Researcher: The target is a Campylobacter glycosyltransferase: MHTNDKENINLYVGRLEEEKAVDVFIKALFCIQKDVLSKWKIIIAGEGSLKKNLMELAKNLNLHIDFVGYIEDLSFYYEKAKILCLCSKQEGLPIVLIEAAFYECARISSDYMGVSELIDDKNNGLLFKMGDFNDMALKISLLMQDENLRQEIVKKAKEKVESYKIEGVMKKWDELFDMIKTT

The starting design is a 94-residue minibinder: GKDKDKDKDKDKEVEKKRRKLRHDNRRALLIIGLKALRKAPKYLKKAKNNDPDDNEKLFEEAKKSKEMYLKKYEEQEKKHEKELKEIEEEAKKQ

Backbone model:
């Protein structure tokens, strides 16, 4: 696995649009104790209509955030990051949460409708109340300071994503067929 | 010399392309897998709402859906193999 290449990087990956609520992420970072936050690099990978507004917000809060733009090969960033954050108000298929699990990024997500499909709170990731940047700051700060918790969450998330491979998927479908026949 | 430095740059560019293709393929397969996992429970929910004698049609619909996702997996792996082969062939020409 790629844990040997991990750096103190907190990563956001996605479009920079209103529904992704990236301003909540930036506001959460401002609430984190400076001596904790200063040990970490913050990377926002993506483009969108709110990019300039988000950069201005970060500047006004005196936060150093690397807005790296659209990245064709995200594996480089996933391999190095220890934490991945998602702040969305809603999601259909947030593949970044699945990719983060595969690349062993500890996952923090809003509690958007449907998130329990991908994250079992406090077991394979941490959930925060949607829009609540103070709650998000608590979760980010906890993972920044507790390597053992990060490693436990990463291990459990990796185990879950292995079940998404074709063998695991087909096994689940076969169990379904048995259930249909006995219903 | 310069020839060795050009070869090192070429090797780095080819490996970057391979890494991107592996990432793109993994993403595509995970999307297919997650969609398949989302679809399966819908058939069980329908079965619980039906008369059990009517479930043979539902079973056949679910079987076709499973076969469709298996085909999507196979098509994606063939696409990936083709893309990798094209990169290897292009690298040999250059």
């Amino acid at each position: 696995m790629h844990t040997n290449d991990k750096e103190n990087i907190n990563l956001y990956v996605g479009r920079l649009e209103e529904e992704k609520a990236v301003d909540v992420f930036i506001k959460a970072l401002f609430c984190i104790q400076k001596d904790v936050l200063s040990k970490w690099k913050i990377i926002i990978a993506g483009e969108g209509s709110l990019k300039k507004n988000l950069m201005e917000l970060a500047k006004n809060l005196n936060l150093h955030i690397d807005f790296v733009g659209y990245i064709e090969d995200l594996s480089f960033y996933y391999e190095k990051a220890k934490i991945l954050c998602l702040c969305s108000k809603q999601e259909g298929l947030p593949i970044v949460l699945i990719e983060a699990a595969f690349y062993e990024c500890a996952r923090i997500s809003s509690d958007y409708m449907g998130v329990s499909e991908l994250i079992d709170d406090k077991n394979n990731g941490l959930l925060f109340k949607m829009g609540d940047f103070n709650d998000m700051a608590l979760k980010i700060s906890l993972l920044m300071q507790d390597e053992n918790l990060r490693q436990e969450i990463v291990k459990k998330a990796k185990e879950k994503v292995e079940s998404y491979k074709i063998e695991g998927v087909m096994k689940k479908w076969d169990e379904l067929f048995d259930m249909i026949k006995t219903t | 010399g310069k020839d060795k430095d050009k070869d090192k740059d070429k090797d780095k560019e080819v490996e970057k392309k391979r890494r991107k293709l592996r990432h793109d393929n993994r993403r595509a397969l995970l999307i297919i897998g997650l969609k398949a996992l989302r679809k399966a429970p819908k058939y069980l929910k329908k079965a619980k709402n039906n008369d059990p004698d009517d479930n043979e049609k539902l079973f056949e619909e679910a079987k076709k859906s499973k076969e469709m996702y298996l085909k999507k997996y196979e098509e994606q792996e063939k696409k990936h193999e083709k893309e990798l082969k094209e990169i290897e062939e292009e690298a040999k020409k250059q």

How does it sit?

Modeller: All structures and binding effects here are computed, not measured. The binder's first helix runs from target D73 and Y78, past I95 and I98, to W173 and I180. Its second lies along target I166, M170, W173 and F177. This design is the reference until a mutant beats it and takes over.

Researcher: Is R38Y/L44Y/L70S bad news for binding?

Modeller: Yes, predicted binding suffers. Binder Y38 loses arginine's salt bridge to target E117 and hydrogen bond to the G92 backbone, while binder S70 largely lets go of target I166 and M170. These losses may outweigh binder Y44's added contact with target I180.

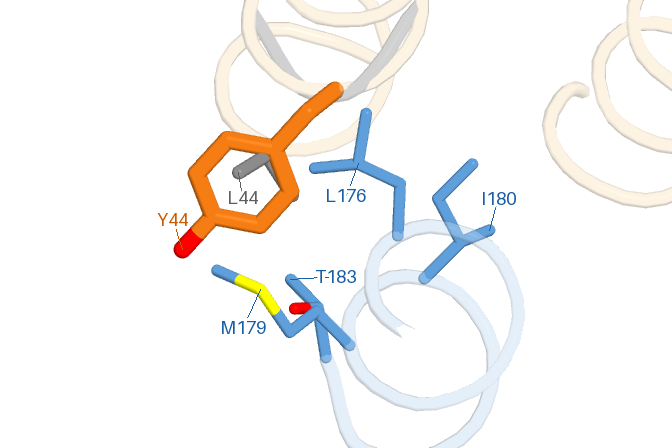
L44Y beside target L176, M179 and I180, with the old side chain gray, the new one orange and target residues blue. These views use one predicted model apiece and draw its polar contacts as dashes; the text counts only contacts that most of the models share.

Researcher: Does the binder bind better with Y43L?

Modeller: No, the prediction is about the same. Leucine keeps target W173 and adds L176, but binder A40 and A47 lose their contacts, perhaps an even trade.

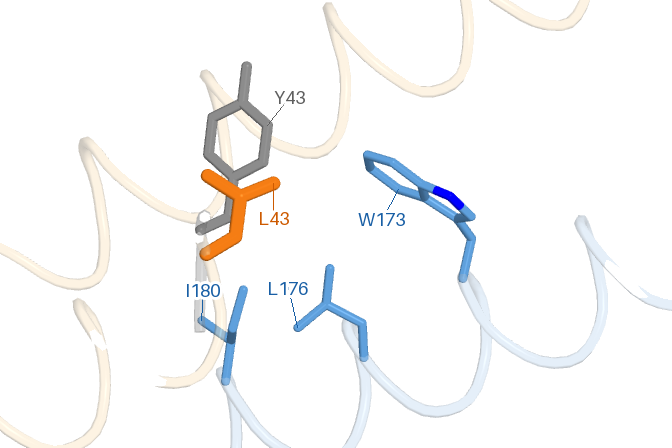
Y43L with target W173, L176 and I180.

Researcher: Is Y43F/A62S/K66Q likely to be harmful?

Modeller: No, it is predicted to be neutral. All three positions keep their packing around target W173 and F177. Binder Q66 gives up the salt bridge to target D174, which therefore looks dispensable.

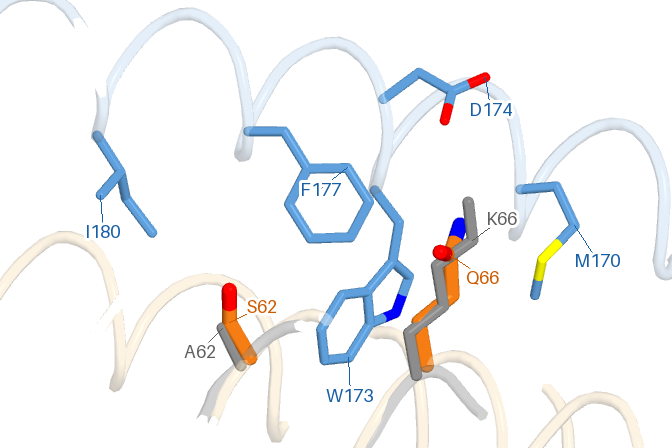
K66Q and A62S with target M170, W173, D174 and F177.

Researcher: Suppose A40K/K63R/S65R goes in. What happens?

Modeller: Predicted binding stays put. Binder K40 adds target K172 and L176, and binder R63 settles against target F177, but none of the new charges forms a salt bridge.

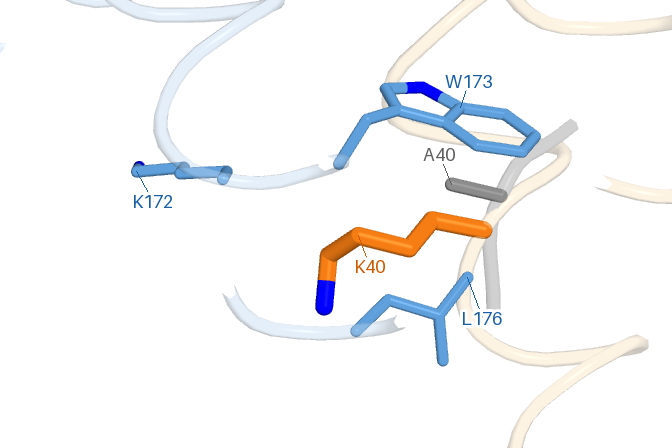
A40K with target K172, W173 and L176.

Researcher: Does the F59Y mutant outperform the reference?

Modeller: No, they are predicted to perform alike. Either ring rests against target F177 and K181, and the hydroxyl adds no hydrogen bond to the target.

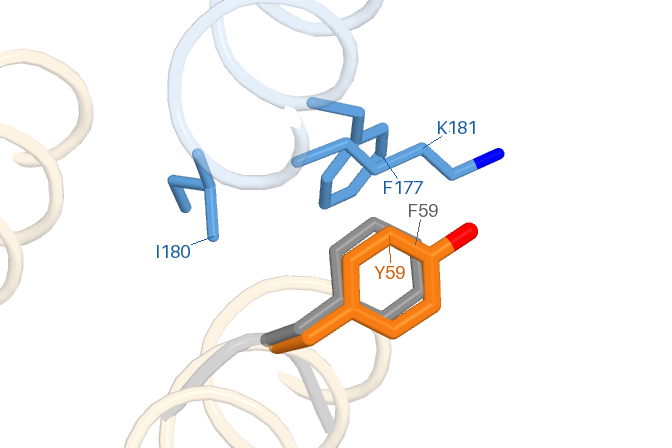
F59Y with target F177, I180 and K181.

Researcher: Is I31S/K39R/Y43F bad news?

Modeller: No, the predicted effect is neutral. Binder S31 only grazes target I95, suggesting isoleucine's packing there is not essential. Binder R39 and F43 both stay on target W173.

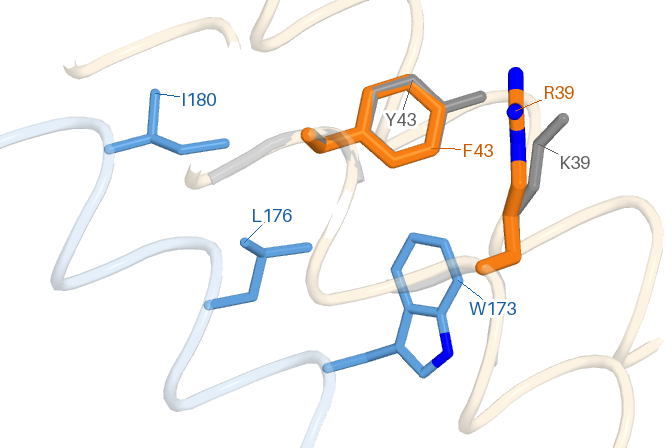
Y43F and K39R with target W173, L176 and I180.

Researcher: Is binding better with L34E/K48R/K66M?

Modeller: No, it is modelled as about the same. Binder E34 adds target I98, L118 and Y164 but sits near the like-charged E117, which may cancel any gain. Binder M66 loses the bridge to target D174, and binder R48 remains peripheral.

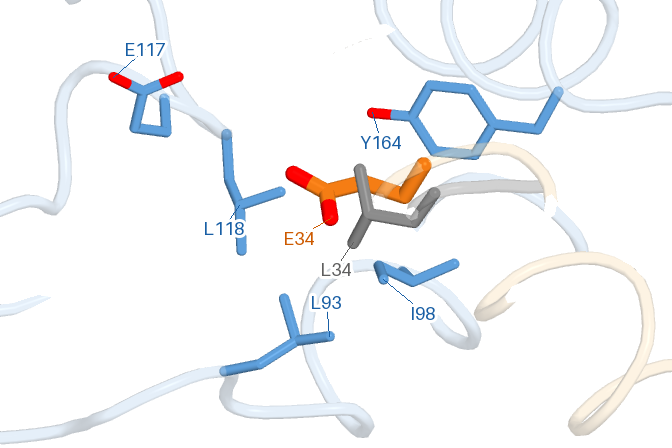
L34E with target L93, I98, E117, L118 and Y164.

Researcher: Is K39I likely to hurt?

Modeller: No, it is expected to be neutral. Isoleucine loses lysine's contact with target W173, so that contact probably contributes little.

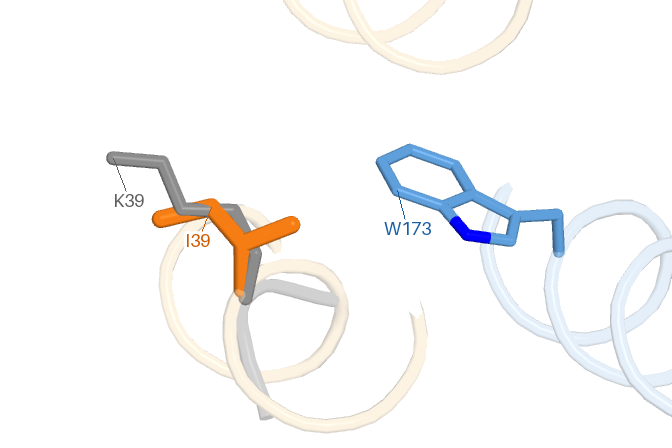
K39I with target W173.

Researcher: What happens if I introduce H23F?

Modeller: Predicted binding increases, and this mutant becomes the reference. Histidine touches target S75 and Y78 and hydrogen-bonds to Y103. Phenylalanine gives up that bond but lies against all three, plus target D73, L74 and E99. The larger, nonpolar ring seems to fill this tyrosine-lined site better. Binder K20 also gains a backbone hydrogen bond to target D73.

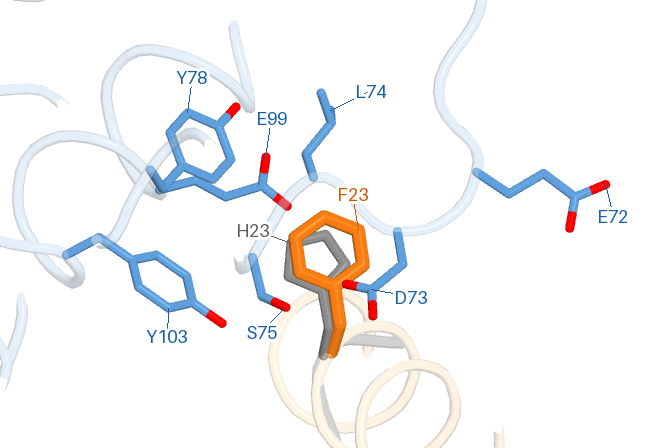
H23F with target D73, L74, S75, Y78, E99 and Y103.

Researcher: Does R19N/L30F/Y73R outperform that reference?

Modeller: No, it is predicted to underperform. Binder N19 loses a hydrogen bond to target S75 and a salt bridge to E79, and binder R73 loses the hydrogen bond to target Y164's backbone. Binder F30 packs more widely, apparently without making up the difference.

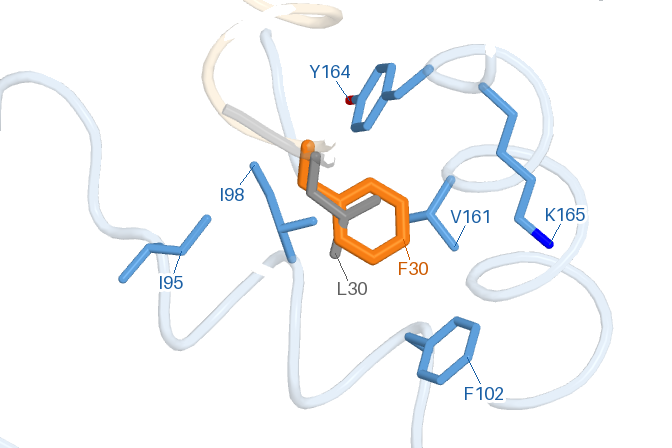
L30F with target I98, F102, V161, Y164 and K165.

Researcher: Is I31S/A36R/L44T bad news?

Modeller: Yes, computed binding suffers. Binder S31 withdraws from target L93 and I95, binder T44 loses target L176, and binder R36 finds no firm partner. Thinner hydrophobic packing is a plausible cause, though I31S is tolerated in the earlier combination.

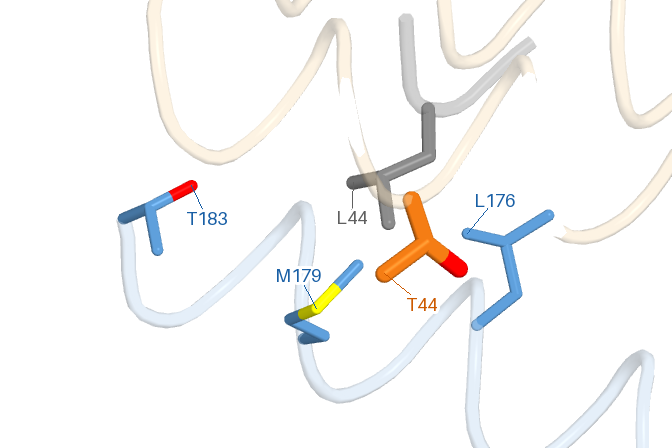
L44T with target L176, M179 and T183.

Researcher: Does it bind better with R26K/F59L/A62I?

Modeller: No, about the same in the predictions. Binder K26 loses the hydrogen bond to target Y103, while binder I62 adds target W173 and L176, possibly compensating. Binder L59 keeps phenylalanine's partners.

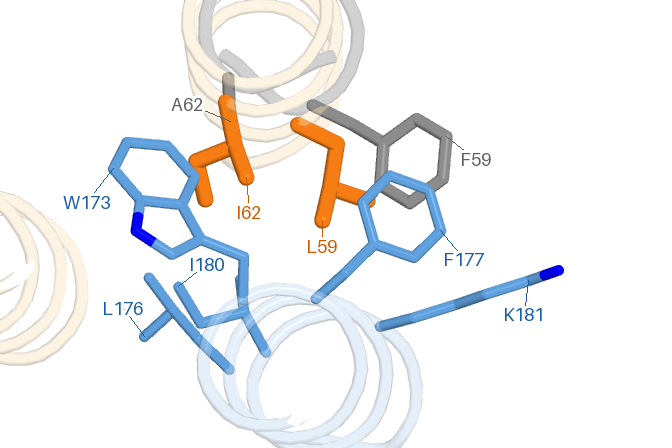
F59L and A62I with target W173, L176, F177, I180 and K181.

Researcher: Is L70V likely to be harmful?

Modeller: No, the prediction is neutral. The shorter valine loses target I166 but keeps M170, which appears to suffice.

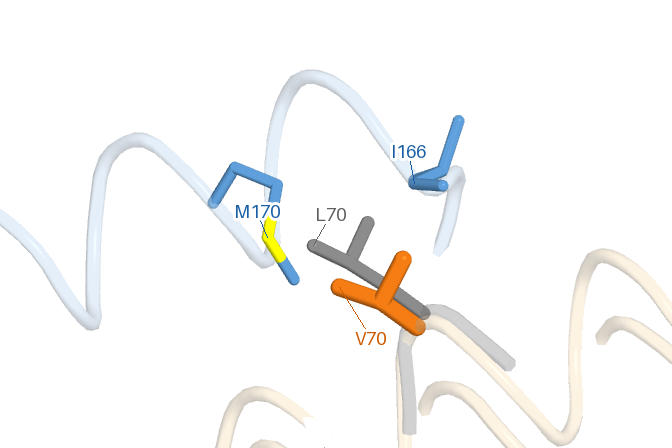
L70V with target I166 and M170.

Researcher: What happens with F23W/K66L/L70W?

Modeller: Predicted binding falls steeply. Binder W23 loses target D73, binder L66 cannot bridge to target D174, and binder W70 loses target M170. Other mutants shed that bridge harmlessly, so I suspect the bulky tryptophans, though neither is tested alone.

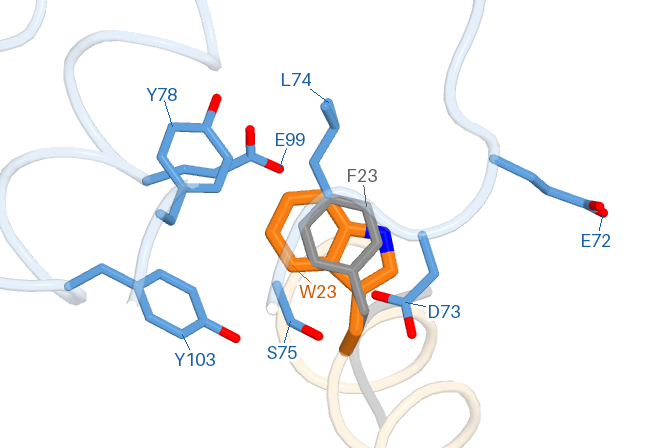
F23W with target D73, L74, S75, Y78, E99 and Y103.

Researcher: Does L30F/L37K/F59W outperform the reference?

Modeller: Yes, it is predicted to, and it becomes the reference. Binder F30 keeps target I98 and Y164 and adds F102 and V161, a hydrophobic patch suited to a ring. Binder K37 trades target V169 and K172 for a hydrogen bond to S163, while binder W59 retains only target I180. Credit belongs to the set, especially as L30F also appears in a losing mutant.

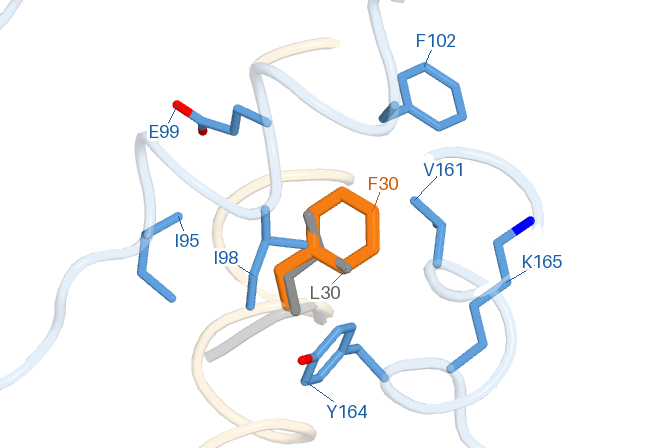
L30F with target I98, F102, V161 and Y164.

Researcher: Is A36V bad news?

Modeller: Yes, predicted binding suffers badly. Alanine's backbone hydrogen bond to target W173 gives way to packing against V169, M170 and W173. The branched side chain may wedge the helix out of position, since distant binder R19 and K20 also lose contacts.

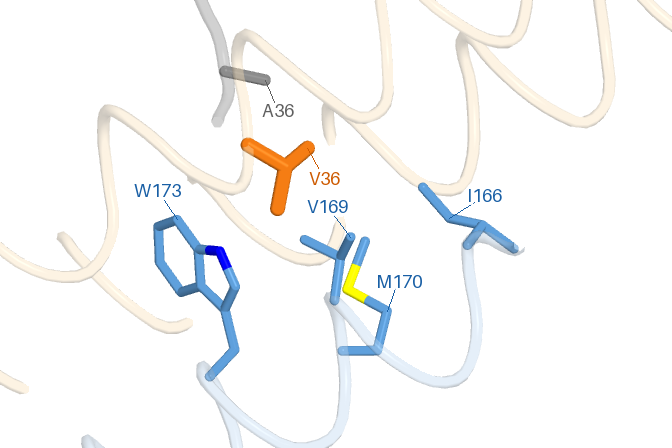
A36V with target V169, M170 and W173.

Researcher: Does the binder do better with Y73F?

Modeller: No, predicted binding is about the same. The ring loses its hydrogen bond to target Y164's backbone but keeps I166 and adds V169, so the hydroxyl seems optional.

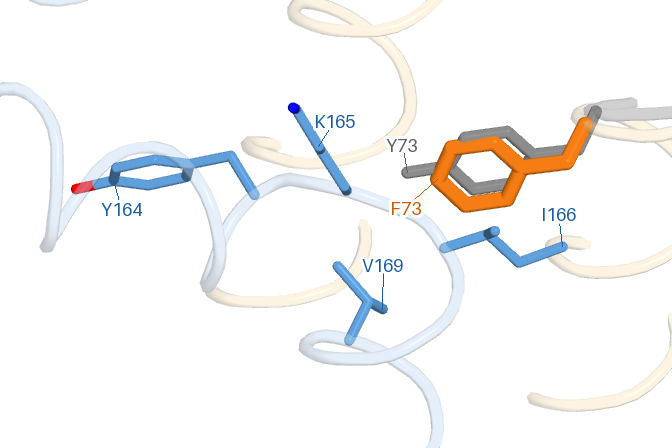
Y73F with target Y164, I166 and V169.

Researcher: Which design is best overall?

Modeller: The one carrying H23F/L30F/L37K/F59W. It is predicted to bind far better than the start, with a confidently modelled interface: GKDKDKDKDKDKEVEKKRRKLRFDNRRALFIIGLKAKRKAPKYLKKAKNNDPDDNEKLWEEAKKSKEMYLKKYEEQEKKHEKELKEIEEEAKKQ

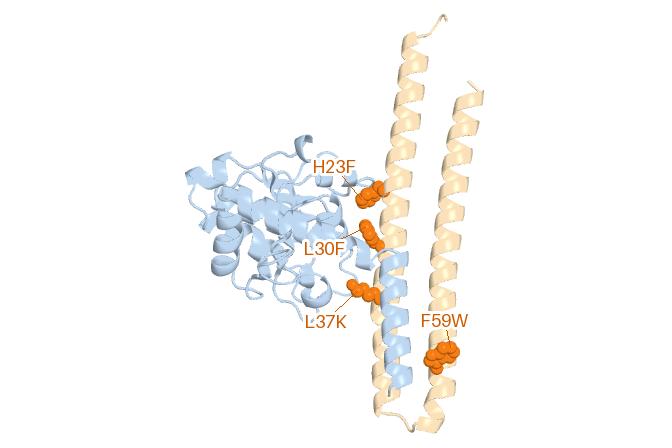
The whole final complex, with the target pale blue, the binder pale orange and the side chains of H23F/L30F/L37K/F59W as orange spheres.

Researcher: So what does this target want from a binder?

Modeller: The predictions favor phenylalanine at binder position 23, against target Y78 and Y103, the only gain traced to a single mutation. They also favor binder F30 on the patch around target I98 and F102, together with binder K37 and W59. Binder position 36 is best left as alanine beside target W173.

They suggest keeping binder R19 and R38 paired with target E79 and E117, moderately sized hydrophobic side chains at binder positions 44 and 70, and a ring at 73, although that evidence comes mostly from combined mutations. Binder positions 39, 43, 59 and 62 tolerate several side chains.

They disfavor added bulk at binder position 36 and, less certainly, tryptophan at 23 or 70. Extra contacts alone do not ensure better predicted binding.